# Side-chain changes in a minibinder against a RelE-family toxin

The target was the RelE-family toxin of a Lachnospiraceae toxin-antitoxin system, or possibly one domain of it. Its binding site was a mostly helical surface bordered by a short stretch of strand.

Target sequence: MEYSNFSYYLTDCAQNDLANIVEYIDRELCNRDAAISFIQHFEKEMENLCKFPNIGSRLNNIYLKRNDICKVTVKNYIVYYFVEKRKNMIVVVRIGHSLQNQDNLLK

Starting minibinder, 65 residues: ESLFEAARRAVANPERARREIMEMARNASSLEEKFRALLRAVVVLKLLFSREDREVLAEVERILA

Backbone model:
């Protein structure tokens, strides 16, 4: 099976989400090693997603303005994205804790 | 280099990491290169987070705008 050649991109909101998660683990949970490990897991999952862009679960939430938002899990967090196939891009729109309300995060 | 390896090196040598992030931003020309520079700056500098790191991040954002 041939791998896809997608690249991933984070919106400004998603970049801030990622950075805030790293800071939270590092400083509030006082666990720098876990913060660095989270970065590693995030990168590995995004690389995997770029190779196999169809592996995530599609959100079936009628309250969203888009109907093509997908999700994958990284540790205790959910990465929300859409696939821009014409540009071979994965676009991460938000990253939130698995216990967070999906509607509030994605509005 | 991965964000993971960059983060590990940044914790070990923050001054060098700040210089390397600025250089990456200055040399970035393509959309992909600019995105990678900004992502590295945002994520790695949060681990270092001081007044100097806020100034570096602000400057990277200006360069890549």
């Amino acid at each position: 099976m041939e791998y896809s050649n997608f690249s991933y991109y984070l919106t400004d909101c998603a970049q801030n989400d990622l950075a805030n998660i790293v800071e939270y683990i590092d400083r509030e949970l006082c666990n720098r090693d876990a913060a660095i490990s989270f970065i590693q897991h995030f990168e590995k999952e995004m690389e995997n997603l770029c190779k196999f862009p169809n592996i995530g679960s599609r959100l079936n939430n009628i309250y969203l303005k888009r109907n093509d938002i997908c999700k994958v899990t990284v540790k205790n967090y959910i990465v929300y994205y859409f696939v821009e196939k014409r540009k071979n891009m994965i676009v991460v729109v938000r990253i939130g804790h698995s216990l967070q309300n999906q509607d509030n995060l994605l509005k | 280099e991965s964000l993971f390896e960059a983060a590990r090196r940044a914790v070990a040598n923050p001054e060098r990491a700040r210089r390397e992030i600025m250089e990456m931003a200055r040399n970035a020309s393509s959309l992909e290169e600019k995105f990678r520079a900004l992502l590295r700056a945002v994520v790695v500098l949060k681990l270092l987070f001081s007044r100097e790191d806020r100034e570096v991040l602000a400057e990277v954002e200006r360069i890549l705008a």

On the target, Tyr9 and Leu10 formed the strand edge, while the helical part of the site ran from Asp12 to Glu43. The binder met this surface with its first and third helices. All structures and binding effects described here were predicted by a model, and none was measured. Each design was made from, and compared with, the best one so far, called the reference.

## Design 1: L38R

With L38R, predicted binding was much stronger than for the starting design. Leu38, on binder helix 3, had only grazed the target's Gln15. Arginine lay against target Asp12 and Gln15, forming a salt bridge with the first and a hydrogen bond with the second, and binder Glu32 came into contact with target Tyr9. This polar patch probably suited a bulky hydrophobic group poorly, so the gain could have come from removing leucine as well as from adding arginine. This design became the reference.

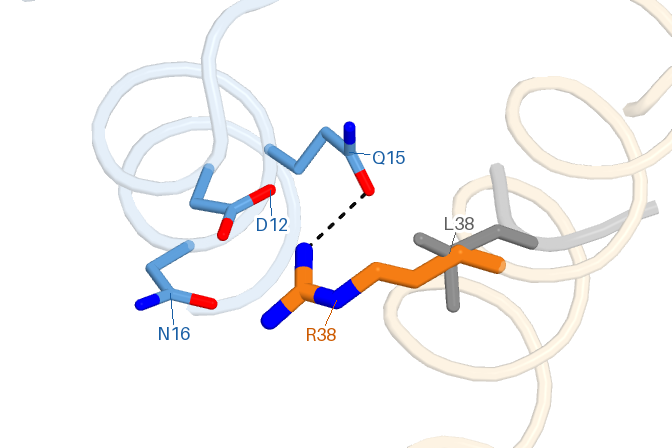
L38R beside target Asp12, Gln15 and Asn16, with the old side chain in gray, the new one in orange and target residues in blue. Throughout, dashed lines are the polar contacts of just the one model drawn; the discussion ignores those that don't recur across predictions.

## Design 2: F35R

F35R was expected to help. Phe35, on binder helix 3, had rested against target Tyr9, Leu10 and Gln15. Arginine gave up Leu10 but stayed against Tyr9, hydrogen-bonded to it and made a backbone hydrogen bond with Gln15. Further along, binder Arg38, Val42 and Lys46 gained contacts with the target's Asp12 backbone, Ala19 and Asn20, respectively, while binder Leu3 and Glu32 lost some packing. A side chain able to both pack and donate hydrogen bonds may have seated the helix better. The change was carried forward.

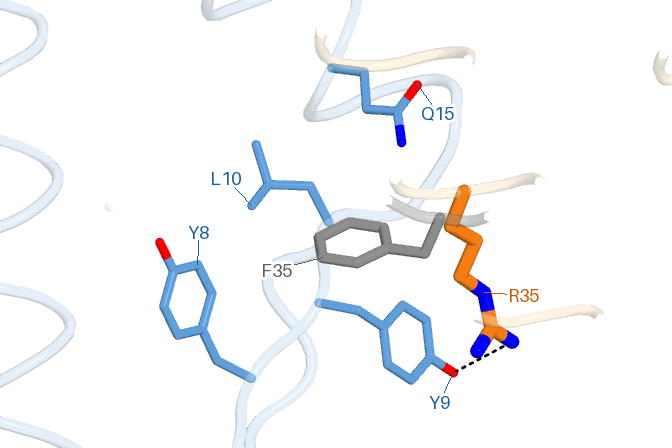
F35R with target Tyr8, Tyr9, Leu10 and Gln15.

## Design 3: F4T

F4T left predicted binding about the same. On binder helix 1, Phe4 had covered target Ile36 and Gln40 and made a backbone hydrogen bond with Glu43. Threonine lost Ile36 but added hydrogen bonds to Glu43 and the Gln40 backbone. Binder Arg8 also bonded to target Gln40, and binder Leu47 reached Ile36. These gains seemed to offset the missing ring, and the reference kept Phe4.

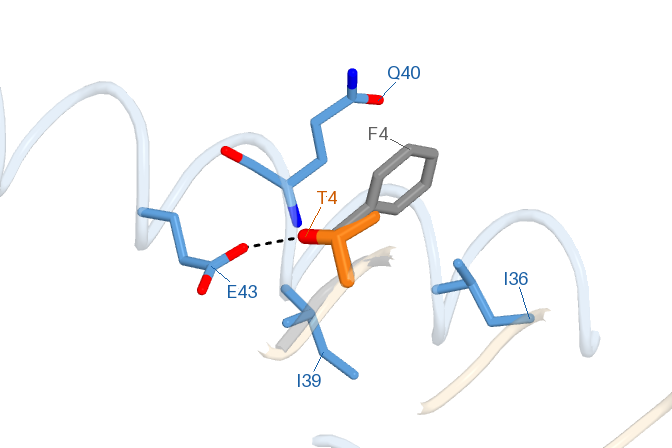
F4T with target Ile36, Ile39, Gln40 and Glu43.

## Design 4: L39F

Predicted binding was much weaker with L39F. Binder Leu39, on helix 3, had lain against target Gln15 and made a backbone hydrogen bond with it. Phenylalanine also reached target Leu10 and Leu18, but that bond disappeared, and binder Arg38 and Val42 lost their packing against Gln15. The larger ring probably displaced its neighbours, so Leu39 stayed.

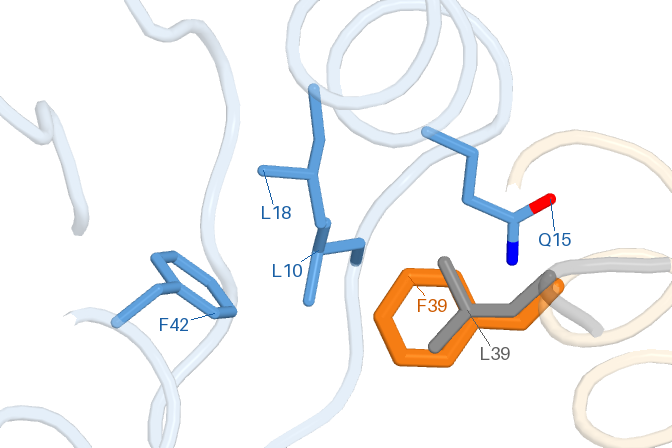
L39F among target Leu10, Gln15, Leu18 and Phe42.

## Design 5: L47R

L47R was expected to hurt badly. Leu47, late in binder helix 3, had nestled against target Val22 and Asp26, with a backbone hydrogen bond to target Arg32. The arginine variant could not be placed reliably, leaving no new contacts to interpret. A long, charged side chain plausibly fitted this partly hydrophobic spot poorly. The reference was unchanged.

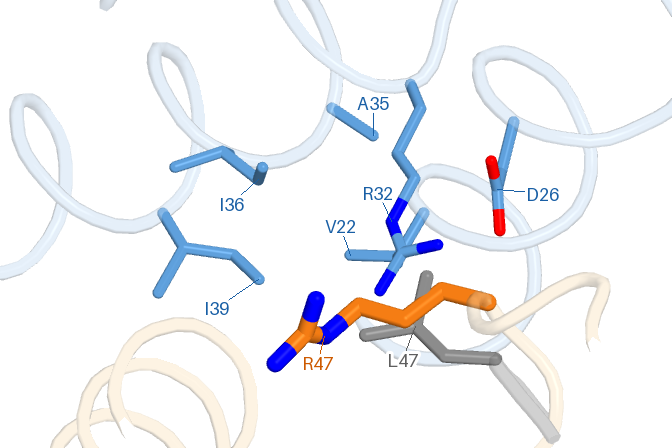
L47R with target Val22, Asp26, Arg32, Ala35, Ile36 and Ile39.

## Design 6: A7K

A7K made predicted binding far weaker. Ala7, on binder helix 1, had only brushed target Ile39, and with lysine the modelled arrangement became uncertain. A light contact need not mean spare room, and there may have been no space for a long, charged group beside the isoleucine. Ala7 was retained.

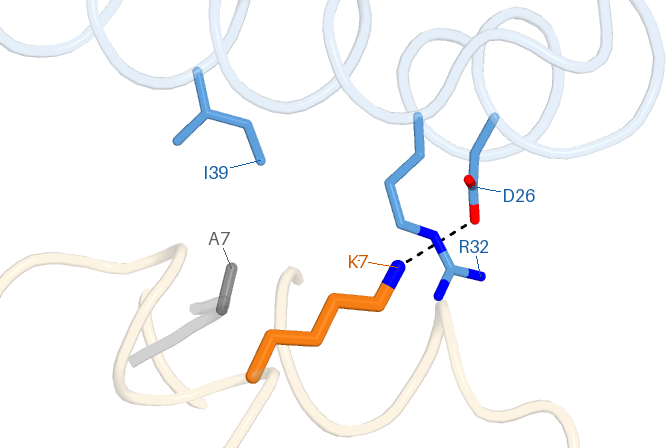
A7K with target Asp26, Arg32 and Ile39.

## Design 7: R38H

For R38H, predicted binding was weaker. In the reference, binder Arg38 engaged target Asp12, Gln15 and Asn16, whereas histidine kept only a hydrogen bond to Gln15. Binder Lys46 also lost its salt bridge to target Glu23, although binder Leu47 picked up target Ile36. A rigid ring may have adapted less easily to the polar patch. Arg38 remained.

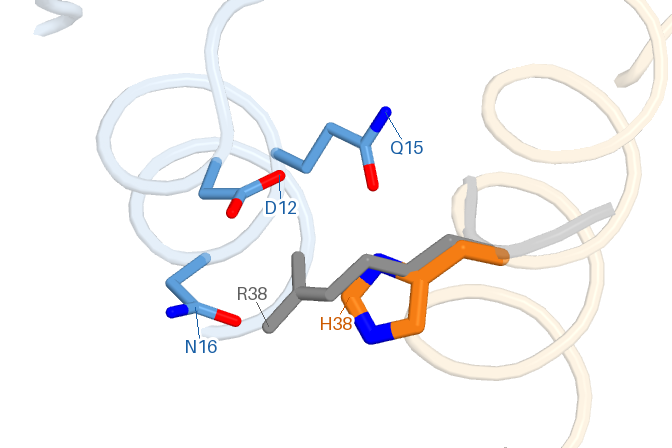
R38H beside target Asp12, Gln15 and Asn16.

## Design 8: R38L

The reversion R38L was expected to hurt a great deal. Of arginine's contacts, leucine preserved only the packing against target Gln15. Binder Arg35 lost its backbone bond with Gln15, and binder Val42 left target Ala19. Extra packing by binder Leu3 and Leu39 apparently did not compensate. The result again suggested a mismatch between greasy bulk and a polar surface, and the change was dropped.

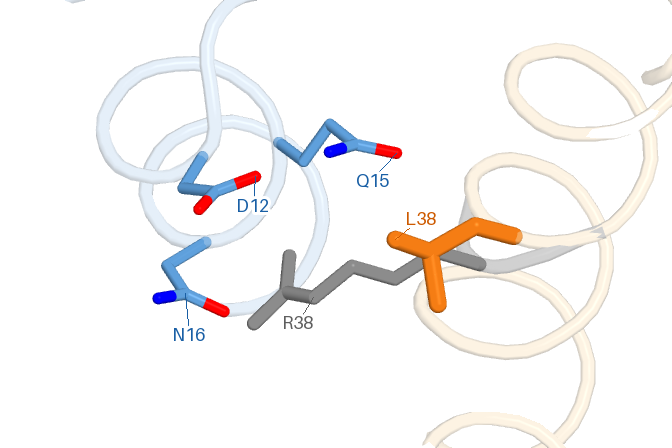
R38L beside target Asp12, Gln15 and Asn16.

## Design 9: L3Y

L3Y gave much weaker predicted binding. Leu3, early in binder helix 1, had touched target Ile39 and made a backbone hydrogen bond with target Glu43. No dependable geometry emerged for the tyrosine variant, so crowding by the larger ring was only a possible explanation. The reference kept Leu3.

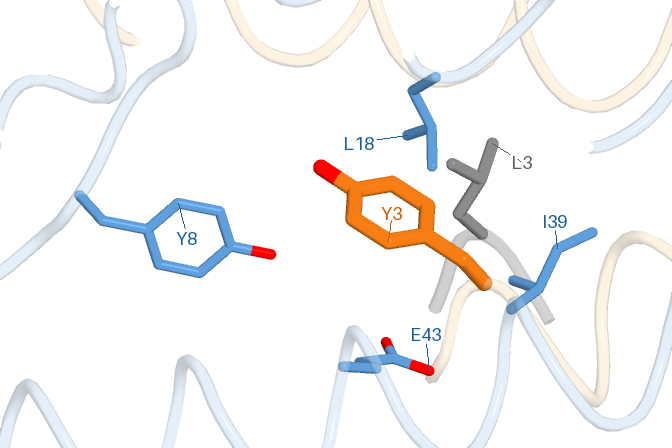
L3Y with target Tyr8, Leu18, Ile39 and Glu43.

## Design 10: R38Y

With R38Y, predicted binding was far weaker. Tyrosine leaned on target Gln15 and hydrogen-bonded to Asn16 but lacked arginine's contacts with Asp12, and binder Leu39 lost its backbone bond to Gln15. As with histidine, a stiff ring seemed to disturb contacts elsewhere on the helix. The design was set aside.

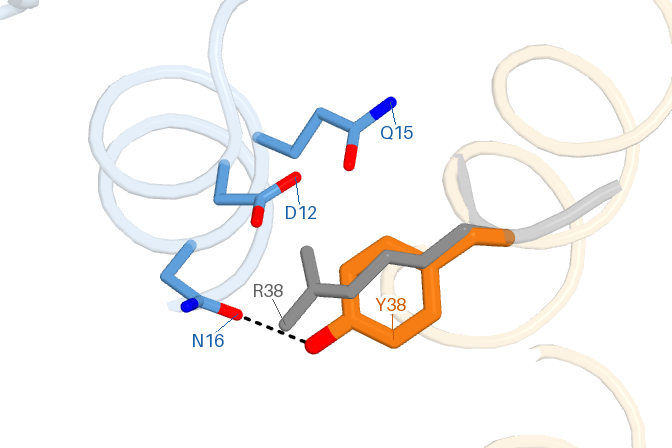
R38Y beside target Asp12, Gln15 and Asn16.

## Design 11: L47N

L47N was expected to hurt severely. Leucine had packed against target Val22 and Asp26, but the model could not settle on a placement for the asparagine variant. Because asparagine is close to leucine in size yet polar, the result suggested that hydrophobic character mattered here. Leu47 stayed.

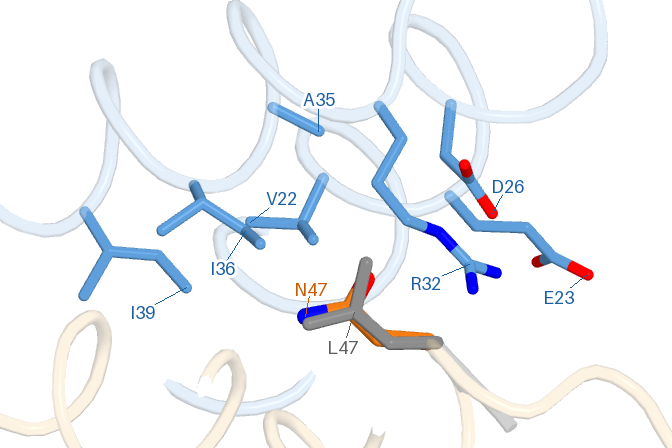
L47N laid onto the earlier design's pose, with target residues including Val22, Glu23, Asp26 and Arg32.

## Design 12: L47V

Predicted binding was weaker with L47V. Valine held the backbone hydrogen bond to target Arg32 and packed against that residue, but lost leucine's contacts with target Val22 and Asp26. Although hydrophobic, it was probably too short to fill the same space. The reference stood.

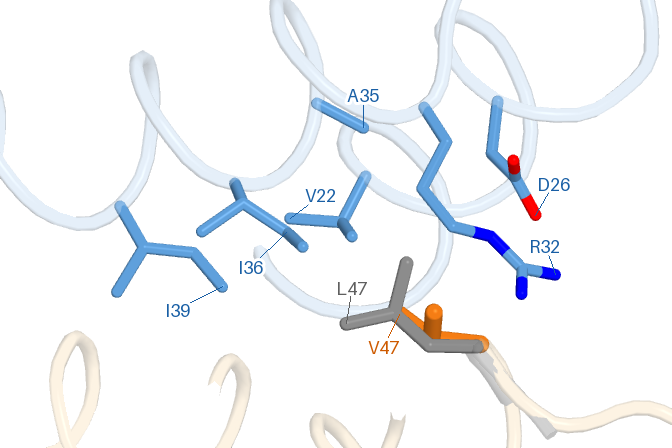
L47V with target Val22, Asp26, Arg32, Ala35, Ile36 and Ile39.

## Design 13: L47T

L47T weakened predicted binding. Threonine only skimmed target Val22 and Asp26, where leucine had packed, and the backbone bond to target Arg32 was gone. Short, beta-branched and partly polar, it presumably lacked both the reach and the nonpolar surface of leucine. It was not adopted.

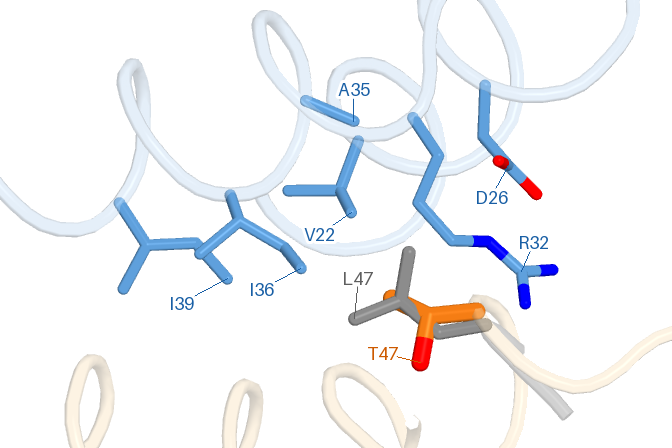
L47T with target Val22, Asp26, Arg32, Ala35, Ile36 and Ile39.

## Design 14: F49G

F49G made predicted binding stronger. Phe49, in the binder loop after helix 3, had lain against target Arg27, while glycine made no persistent contact with the target. The contacts therefore did not explain the gain, though a freer loop backbone might have contributed. This design became the reference.

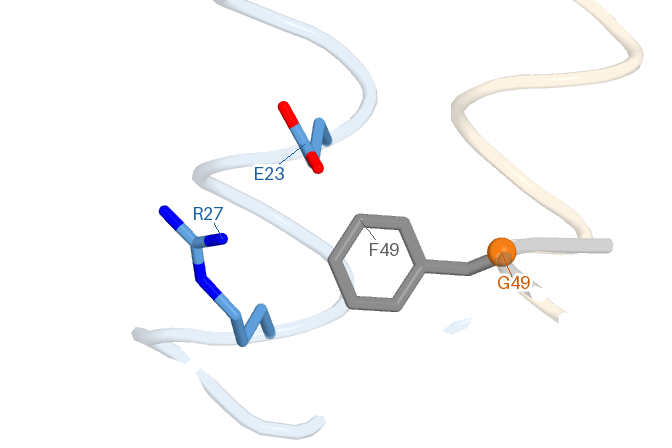
F49G near target Glu23 and Arg27.

## Design 15: F4T

Repeated with Gly49 in the binder, F4T made no clear difference to predicted binding. Threonine again traded packing against target Ile36 for extra hydrogen bonds to target Gln40 and Glu43. The exchange appeared roughly even in both backgrounds, and Phe4 was kept.

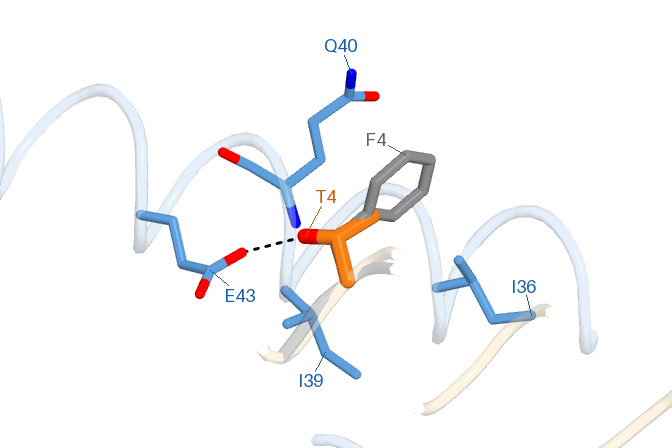
F4T with target Ile36, Ile39, Gln40 and Glu43.

## Design 16: R38G

R38G left predicted binding essentially unchanged. Glycine lost arginine's salt bridge and hydrogen bonds to target Asp12, Gln15 and Asn16, and scarcely met Gln15. Those bonds were thus apparently dispensable, at least with Gly49 in the binder. The penalties for leucine, histidine and tyrosine more likely reflected ill-fitting bulk, which both flexible arginine and tiny glycine avoided. The reference retained Arg38.

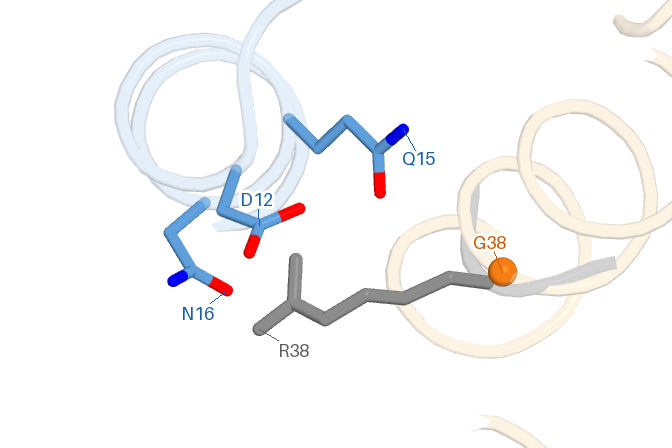
R38G beside target Asp12, Gln15 and Asn16.

## The F35R/L38R/F49G binder

The best overall was design 14, carrying F35R/L38R/F49G. Its predicted binding was much stronger than that of the starting design, and its interface was modelled with confidence.

Final sequence: ESLFEAARRAVANPERARREIMEMARNASSLEEKRRARLRAVVVLKLLGSREDREVLAEVERILA

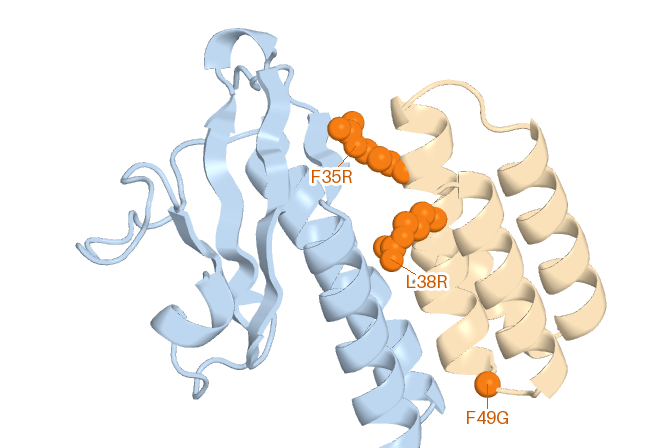
The whole complex, with the target in pale blue, the binder in pale orange and side chains that differ from the start as orange spheres.

## What the predictions favored

The predictions favored a hydrophobic centre with polar flanks. On binder helix 3, Leu39, Val42, Val43 and Leu47 covered the target around Gln15, Leu18, Ala19 and Val22. Binder position 47 preferred leucine to every shorter, polar or charged replacement tried, and position 39 preferred it to phenylalanine. Binder helix 1 did best with Leu3 and a small Ala7 near target Ile39, while position 4 accepted phenylalanine or threonine.

On the flanks, the predictions favored arginine at binder position 35, beside target Tyr9, and arginine or glycine at 38, beside target Asp12. Binder Lys46 paired with target Glu23 but was never varied, and loop position 49 did better as glycine than as phenylalanine. The changes to avoid in the binder were the larger side chains tried at 3, 7 and 39, hydrophobic or ring-shaped bulk at 38, and loss of the leucine at 47.